User: A proline sits at the start of a helix in my target, a DNA-binding MarR family transcriptional regulator from Spirosomataceae. How does an 87-residue minibinder fit around it?

The target is: MQKISNTFFYQLEKTVKTYRQYFQAQMKTHGFDITLDQWLILNTILDYPNASQTEIAEKVFKDKASITRIIELLIKNEYLTREGHPTHGRMFQFQLTPKGLKTIEQLNQLVPKFRENALAGTASENIEVSQSLMQIIVENCKRE

The starting binder is: NSEEKVRRLVERFLRLVEEYVRNGGKFSLSEEEIERILSGFSADELERAWYAFSDAFKRSEDNSEAFREGYRYLLLLMADAIERKRQ

Folding the sequences together gives this model.
């Protein structure tokens, strides 16, 4: 029987966790104090400004309770704000603050370099094959 | 008054984006000229303009790359101006 550390899905999980830690460290080294999950949520709101919290949660692969907590931290730290309804009550829509947009635009200029370093020594053909493999695995797991 | 001043800024910036798109990705004003316009506003006035201008973008039916580029460029200039006034 193969040791679990030598199995494909163990190595895949290690890869994802190692990359997430690396990305987080790169942001900190460049003077940014947001987490990877916060970066993902801010970009999601930038790309989908009218998305509900449920839709944001789906796009970043987290449950709604987790997203609510992270959004509250982003608002507290002034990266994000809630819009008010023009006449009555509140619309729970989110907008990036000036600080939020500036932070994301600066980070997004660096992200290609983070990715290039993480992929050093790989061939683009192998990356494309790997992406196809992962898509097939995701589809197989959803058939259940 | 301050409300009318903010409204005029937002309208002017919307026109700048329209010109940017029409002119193949070039503003009719230089970055220095735009910064000079922004210098005439307080940080609080610029922040109000920020959210009004952002709201106008969200409601626009224009999804062209040029529109998004021009829009975000002006937002970044506004964000820089706000930061400088609050230092």
């Amino acid at each position: 029987m193969q040791k679990i550390s030598n199995t494909f899905f163990y190595q895949l999980e290690k890869t994802v966790k190692t990359y997430r830690q690396y990305f987080q460290a790169q942001m900190k080294t460049h003077g940014f104090d947001i987490t990877l999950d916060q970066w993902l949520i801010l970009n999601t709101i930038l790309d989908y400004p009218n998305a509900s919290q449920t839709e944001i949660a789906e796009k970043v692969f987290k449950d709604k309770a987790s997203i609510t907590r992270i959004i509250e931290l982003l608002i507290k730290n002034e990266y994000l704000t809630r819009e008010g309804h023009p006449t009555h009550g509140r619309m729970f829509q989110f907008q990036l603050t000036p600080k939020g947009l500036k932070t994301i635009e600066q980070l997004n200029q660096l992200v290609p370099k983070f990715r290039e370093n993480a992929l050093a020594g790989t061939a683009s053909e192998n990356i494309e094959v790997s992406q196809s493999l992962m898509q097939i695995i995701v589809e197989n797991c959803k058939r259940e | 008054n301050s409300e009318e001043k903010v409204r005029r800024l937002v309208e002017r910036f919307l026109r700048l984006v329209e010109e940017y798109v029409r002119n193949g990705g070039k503003f009719s004003l230089s970055e220095e000229e735009i910064e000079r316009i922004l210098s005439g506003f307080s940080a609080d006035e610029l922040e109000r303009a920020w959210y009004a201008f952002s709201d106008a973008f969200k409601r626009s039916e224009d999804n062209s790359e040029a529109f998004r580029e021009g829009y975000r460029y002006l937002l970044l200039l506004m964000a820089d101006a706000i930061e400088r006034k609050r230092q």

Advisor: The structures and effects described here come from a structural model, so they are plausible but untested predictions.

That proline is the target's P98. From the binder's third helix, W50 rests against the target's T97, P98 and L101 and hydrogen-bonds to the L96 backbone, while Y51 and K58 reach the neighbouring strands. The binder's fourth helix covers the target's L46, P98 and L101, with D80 and E83 forming salt bridges to the target's K102. Both chains have an E83.

User: Each trial mutates the best binder so far, the working design. Does K58D+R72Y+L76F+D80E weaken or strengthen predicted binding?

Advisor: It weakens it greatly, and no reliable bound arrangement emerges. The binder's K58 pairs with the target's E83, so aspartate could turn attraction into repulsion. Rings at 72 and 76 might also crowd the target's L46 and L101, while D80E lengthens a partner of K102. No single mutation can be blamed.

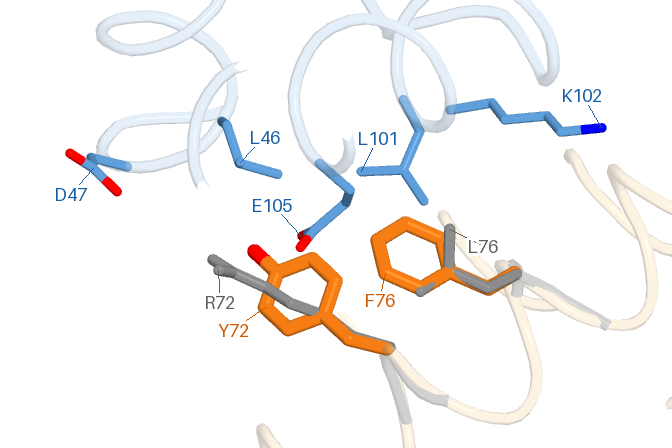
R72Y and L76F laid onto the earlier pose near the target's L46, L101 and E105, with old side chains gray, new ones orange and target residues blue. Throughout, dashed lines are the polar contacts of just the one model drawn; some don't hold up in repeat predictions, and the text doesn't count them.

User: Is the W50V+R72M+L75W+E83Q variant predicted to bind more strongly?

Advisor: No, it appears to bind far more weakly, with no dependable placement. Valine removes the ring beside the target's P98, methionine removes a charge near L46, tryptophan adds bulk by L101, and glutamine cannot keep the salt bridge to K102. Any of these could contribute.

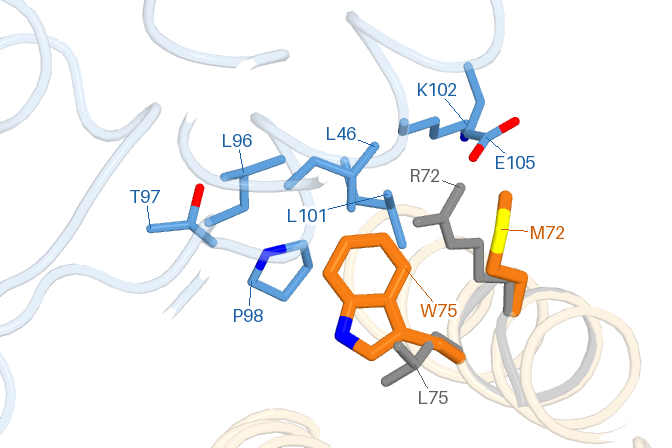
R72M and L75W overlaid on the earlier pose, with the target's L46, P98 and L101.

User: Does Y51W+L75I+I82M+E83Q leave predicted binding intact?

Advisor: No, it impairs it severely, and the model cannot settle on a complex. The mutations reshape side chains that meet the target's T81, Q95, L101 and P98, and again neutralize a partner of K102. Their effects cannot be separated.

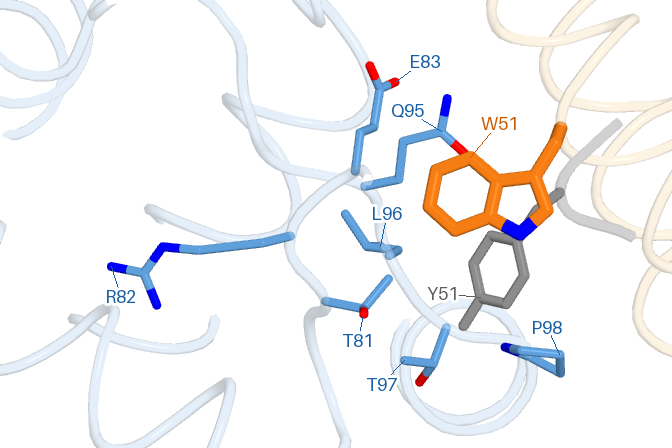
Y51W beside the target's T81, Q95 and T97.

User: Does W50Y weaken or strengthen binding?

Advisor: It strengthens predicted binding greatly and becomes the working design. Like tryptophan, tyrosine lies against the target's T97, P98 and L101, but its hydrogen bonding extends to the backbone of T97 as well as L96. The binder's Y51 also gains contact with T97. A smaller ring tipped with a hydroxyl, which can both donate and accept hydrogen bonds, probably fits this stretch of backbone better.

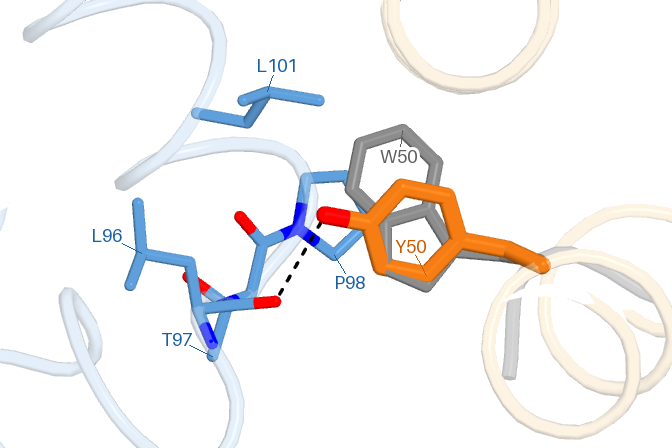
W50Y with the target's L96, T97, P98 and L101.

User: Is the R72K variant predicted to bind more strongly?

Advisor: No, it appears comparable and is not kept. In the working design, R72 leans on the target's L46 and forms a salt bridge with D47. Lysine only grazes L46 and loses the bridge, which suggests that this pairing is dispensable.

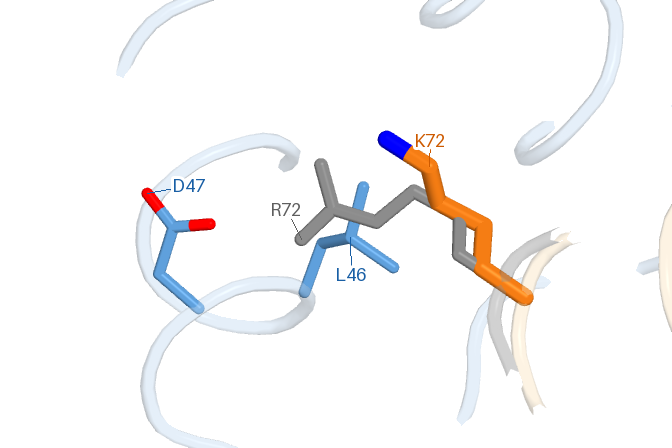
R72K near the target's L46 and D47.

User: Does Y50T leave binding intact?

Advisor: No, predicted binding falls sharply. Threonine holds no lasting contact where tyrosine met the target's L96, T97, P98 and L101. The binder's A79 also leaves P98 and K102, and new contacts from its E47, Y51 and S54 do not compensate. A hydroxyl on so short a side chain apparently cannot replace tyrosine's reach and ring surface.

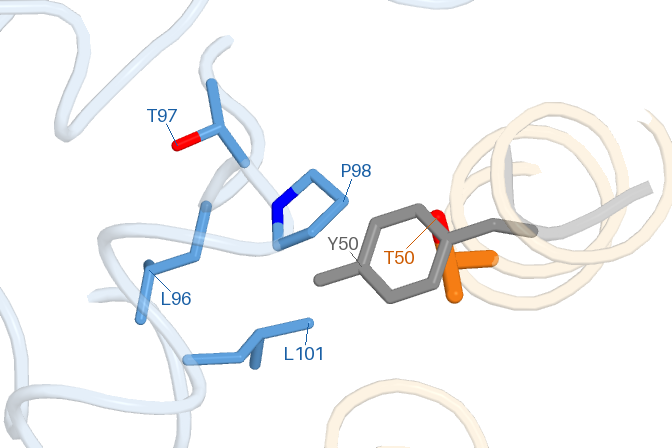
Y50T beside the target's L96, T97, P98 and L101.

User: Does A52G weaken or strengthen binding?

Advisor: Neither; the prediction is steady, and alanine stays. Neither residue makes sustained contact with the target, so the interface has little to lose from this third-helix methyl group.

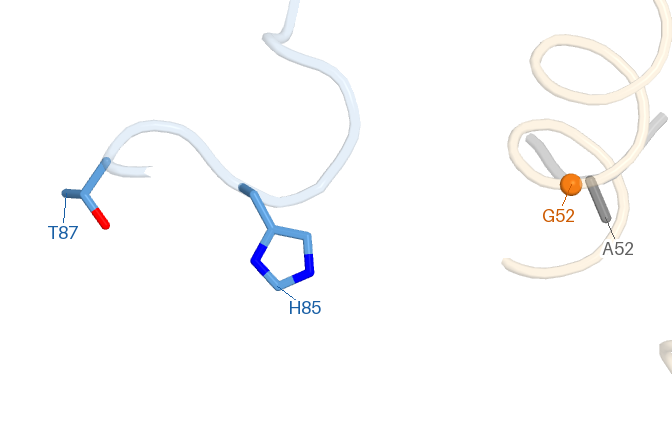
A52G with the target's H85 and T87.

User: Is the R59E variant predicted to bind more strongly?

Advisor: No, it looks about the same and is set aside. Arginine skims the target's F92, whereas glutamate skims T87, and the binder's D55 picks up a hydrogen bond to Q95. Tolerance of a charge reversal suggests that position 59 is peripheral.

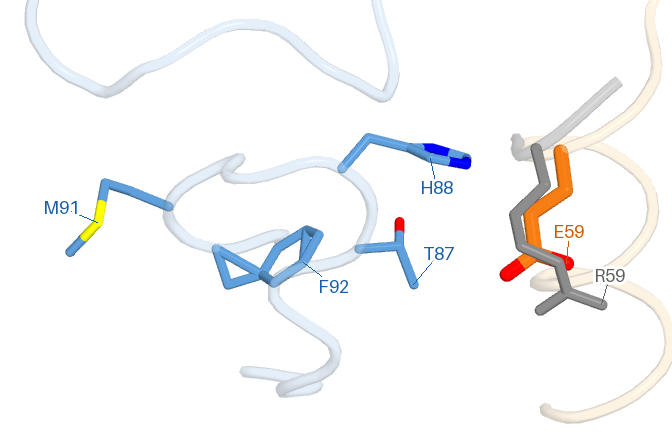
R59E near the target's T87 and F92.

User: Does Y51M+D55E+K58R+L76M leave binding intact?

Advisor: No, it is predicted to impair it. The binder's Y51 sits against the target's T81, Q95 and T97, while methionine makes only glancing contacts. Position 55 stays marginal, and M76 retains L101 and E105 while adding K102. R58 gives up lysine's hydrogen bond to the target's F94 backbone but bonds to N50, Q93 and Q95. The binder's S54 and F57 also gain contact. Losing the ring at 51 may outweigh these gains, though the trial does not isolate it.

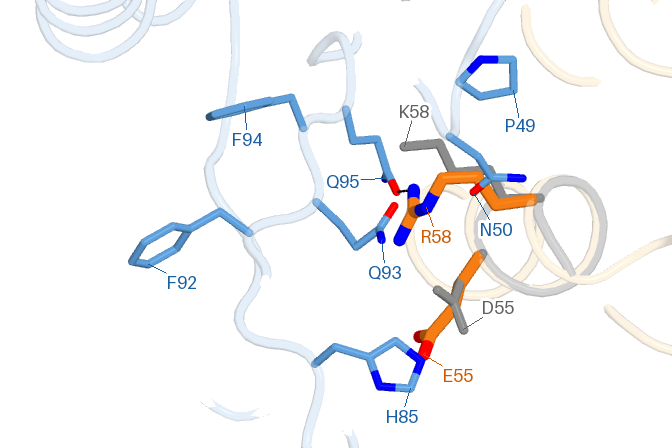
K58R and D55E with the target's P49, N50, Q93 and Q95.

User: Does N1S+S54T+F57R+F67A weaken or strengthen binding?

Advisor: Neither; predicted binding holds level, so the working design stands. T54 sits more firmly against the target's Q95 than serine does. R57 improves on phenylalanine's faint contact with P49 and hydrogen-bonds to the L46 backbone. However, the binder's L75 loses the target's L101, so gains and losses may cancel. Positions 1 and 67 have no steady contact before or after.

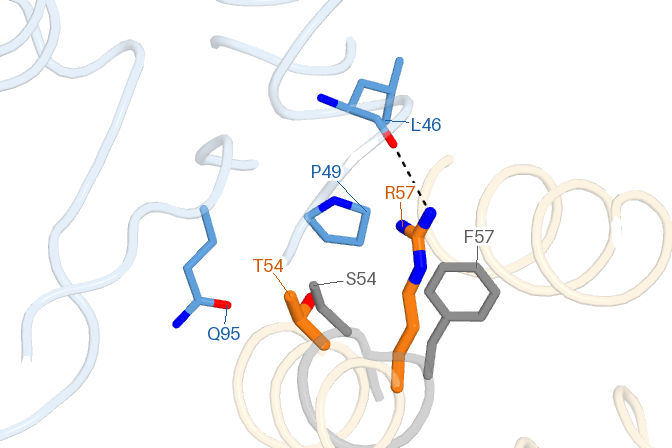
F57R and S54T beside the target's L46, P49 and Q95.

User: Is the Y51Q+A52L+F57Q+R72Q variant predicted to bind more strongly?

Advisor: No, it appears much weaker. Q51 trades tyrosine's packing against the target's T81, Q95 and T97 for a hydrogen bond to the target's E83. Q72 keeps L46 but loses the D47 salt bridge, while positions 52 and 57 still contribute little. The binder's L75 loses L101, although its S54 and D55 gain Q95. Since R72K loses the same bridge harmlessly, the missing ring at 51 is a plausible but unproven cause.

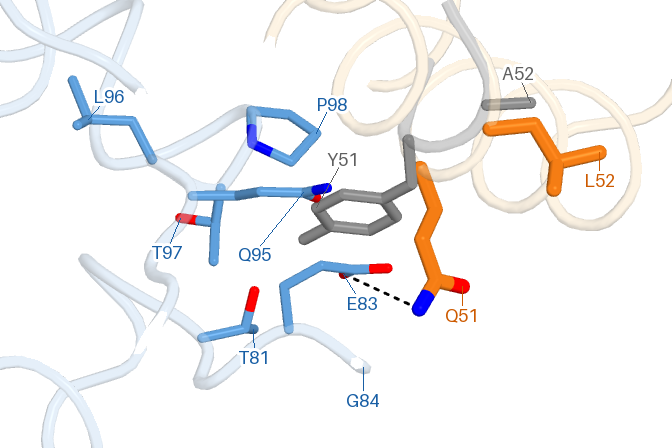
Y51Q and A52L with the target's T81, E83, Q95 and T97.

User: Does R59N leave binding intact?

Advisor: Yes, it is essentially untouched in the prediction, and the mutation is not adopted. The shorter, neutral asparagine gives up only arginine's light brush with the target's F92.

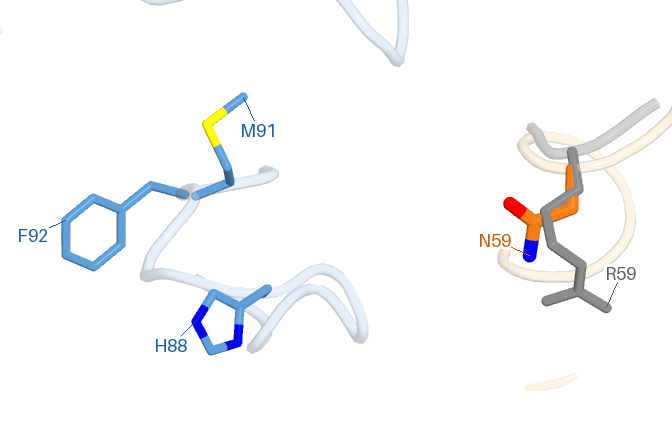
R59N near the target's H88, M91 and F92.

User: Does Y50F+Y51M+D55E+A79K weaken or strengthen binding?

Advisor: It weakens predicted binding drastically, leaving no trustworthy complex. Phenylalanine lacks the hydroxyl for bonding to the target's L96 and T97 backbone, and methionine removes the ring by Q95. D55E lengthens a marginal side chain, while A79K puts a long, positive one beside the target's P98 and positive K102. With so much changed, the hydroxyl's own contribution remains unknown.

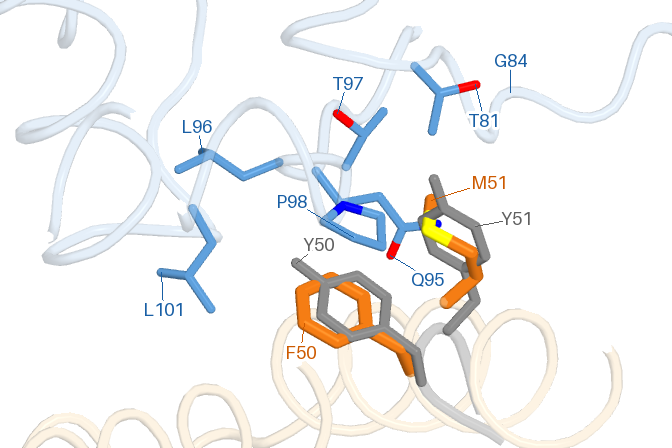
Y51M and Y50F with the target's T81, Q95, L96, T97 and P98.

User: Is the R59K variant predicted to bind more strongly?

Advisor: No, it appears comparable, so arginine remains. Lysine keeps the charge but loses the faint contact with the target's F92. As with glutamate and asparagine, little seems to depend on this side chain.

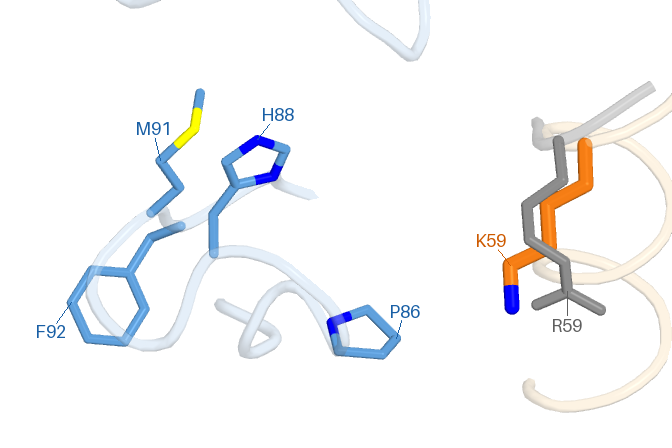
R59K near the target's P86 and F92.

User: Does D55E leave binding intact?

Advisor: Yes, the prediction hardly moves, and the working design is unchanged. Aspartate just reaches the target's F92 and Q95, while the longer glutamate comes close to the target's E83. Those like charges carry no evident cost, so D55E alone is unlikely to explain the losses in the combinations containing it.

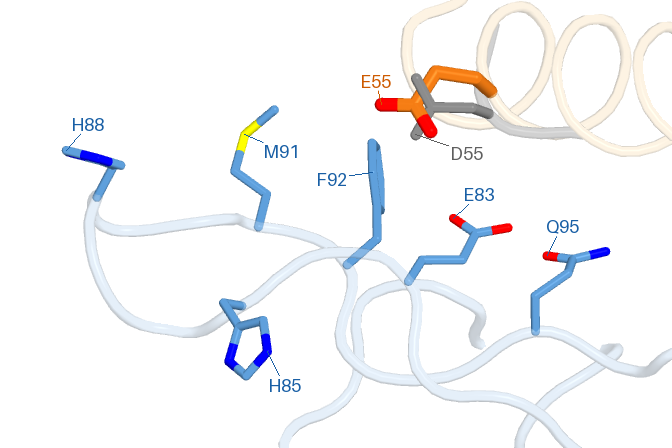
D55E with the target's E83, F92 and Q95.

User: Does Y50R weaken or strengthen binding?

Advisor: It weakens predicted binding greatly, and the binder has no convincing position on the target. Arginine can donate hydrogen bonds, but it is flexible and charged. It probably cannot reproduce the fit of an aromatic ring against the target's P98 and L101.

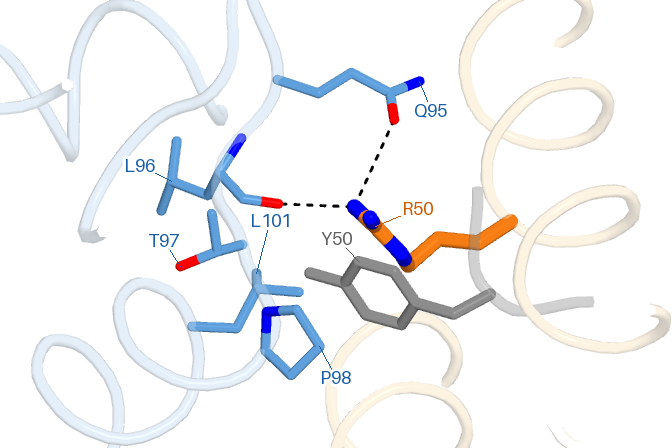
Y50R beside the target's L96, T97, P98 and L101.

User: Is the Y50R+R68I+R72Y+I82L variant predicted to bind more strongly?

Advisor: No, it appears far weaker, again without a credible complex. Y50R alone is enough for such a loss. That leaves little to learn about removing the binder's arginines near the target's L46 and D47, or about reshaping I82 beside P98.

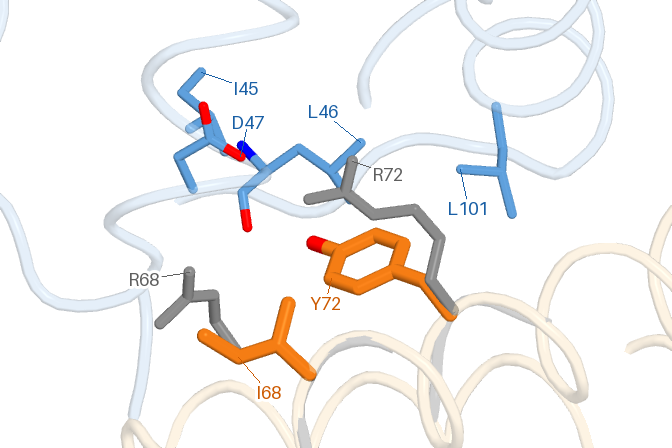
R72Y and R68I laid onto the earlier pose near the target's L46 and D47.

User: Does D55R+F57Y+K58A+R68K leave binding intact?

Advisor: Yes, and it is predicted to improve it, making this the working design. Where aspartate made only light contacts, R55 lies against the target's E83 and forms a salt bridge. Y57 settles against P49 and hydrogen-bonds to the L46 backbone, which phenylalanine's side chain cannot do. A58 loses lysine's contacts with F92 and F94, but keeps P49 and makes a backbone hydrogen bond with the target's N50. K68 turns a faint contact with D47 into a hydrogen bond to its backbone. Better charge matching and backbone bonding probably help, but the credit belongs to the set.

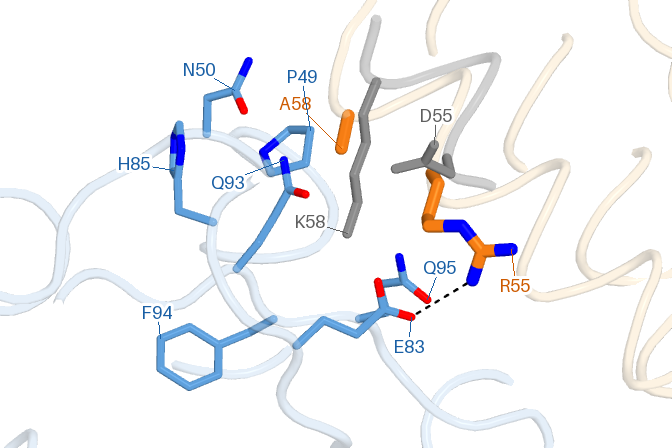
K58A and D55R with the target's P49, N50, E83 and F94.

User: Which design is best overall?

Advisor: The one carrying W50Y+D55R+F57Y+K58A+R68K. It is predicted to bind far better than the start, with a confidently modelled interface.

Its sequence is: NSEEKVRRLVERFLRLVEEYVRNGGKFSLSEEEIERILSGFSADELERAYYAFSRAYARSEDNSEAFKEGYRYLLLLMADAIERKRQ

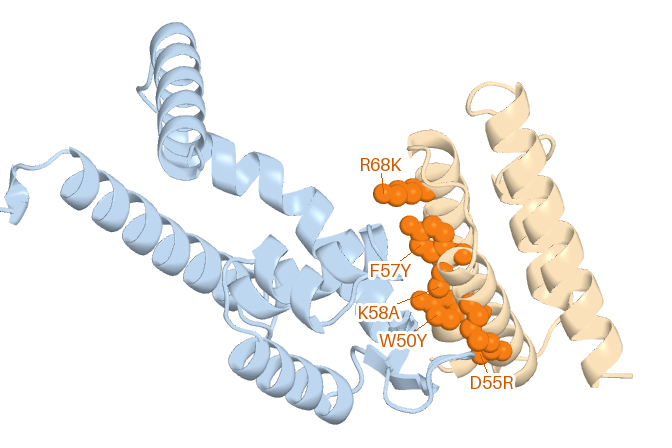
The whole final complex, with the target pale blue, the binder pale orange and side chains that differ from the start as orange spheres.

User: What does this target want from a binder?

Advisor: Above all, the predictions favor tyrosine at binder position 50, with its ring against the target's P98 and L101 and hydrogen bonds to the L96 and T97 backbone. Tryptophan serves less well, and threonine and arginine are the substitutions to avoid. They also favor keeping Y51 against the target's T81, Q95 and T97, although every replacement there comes with other mutations.

Around that core, they favor the binder's R55, Y57, A58 and K68 as a group: a positive charge for the target's E83, a ring and a small residue by P49, and hydrogen-bond donors for the L46 and D47 backbone. The fourth helix retains nonpolar L76, A79 and I82 over the target's L101 and P98, and acidic D80 and E83 beside K102, though none is tested alone. Binder positions 52 and 59 tolerate the single mutations tried, and 72 accepts lysine. Combinations that add bulk to the fourth helix or neutralize the binder's E83 fare poorly in the predictions and call for caution.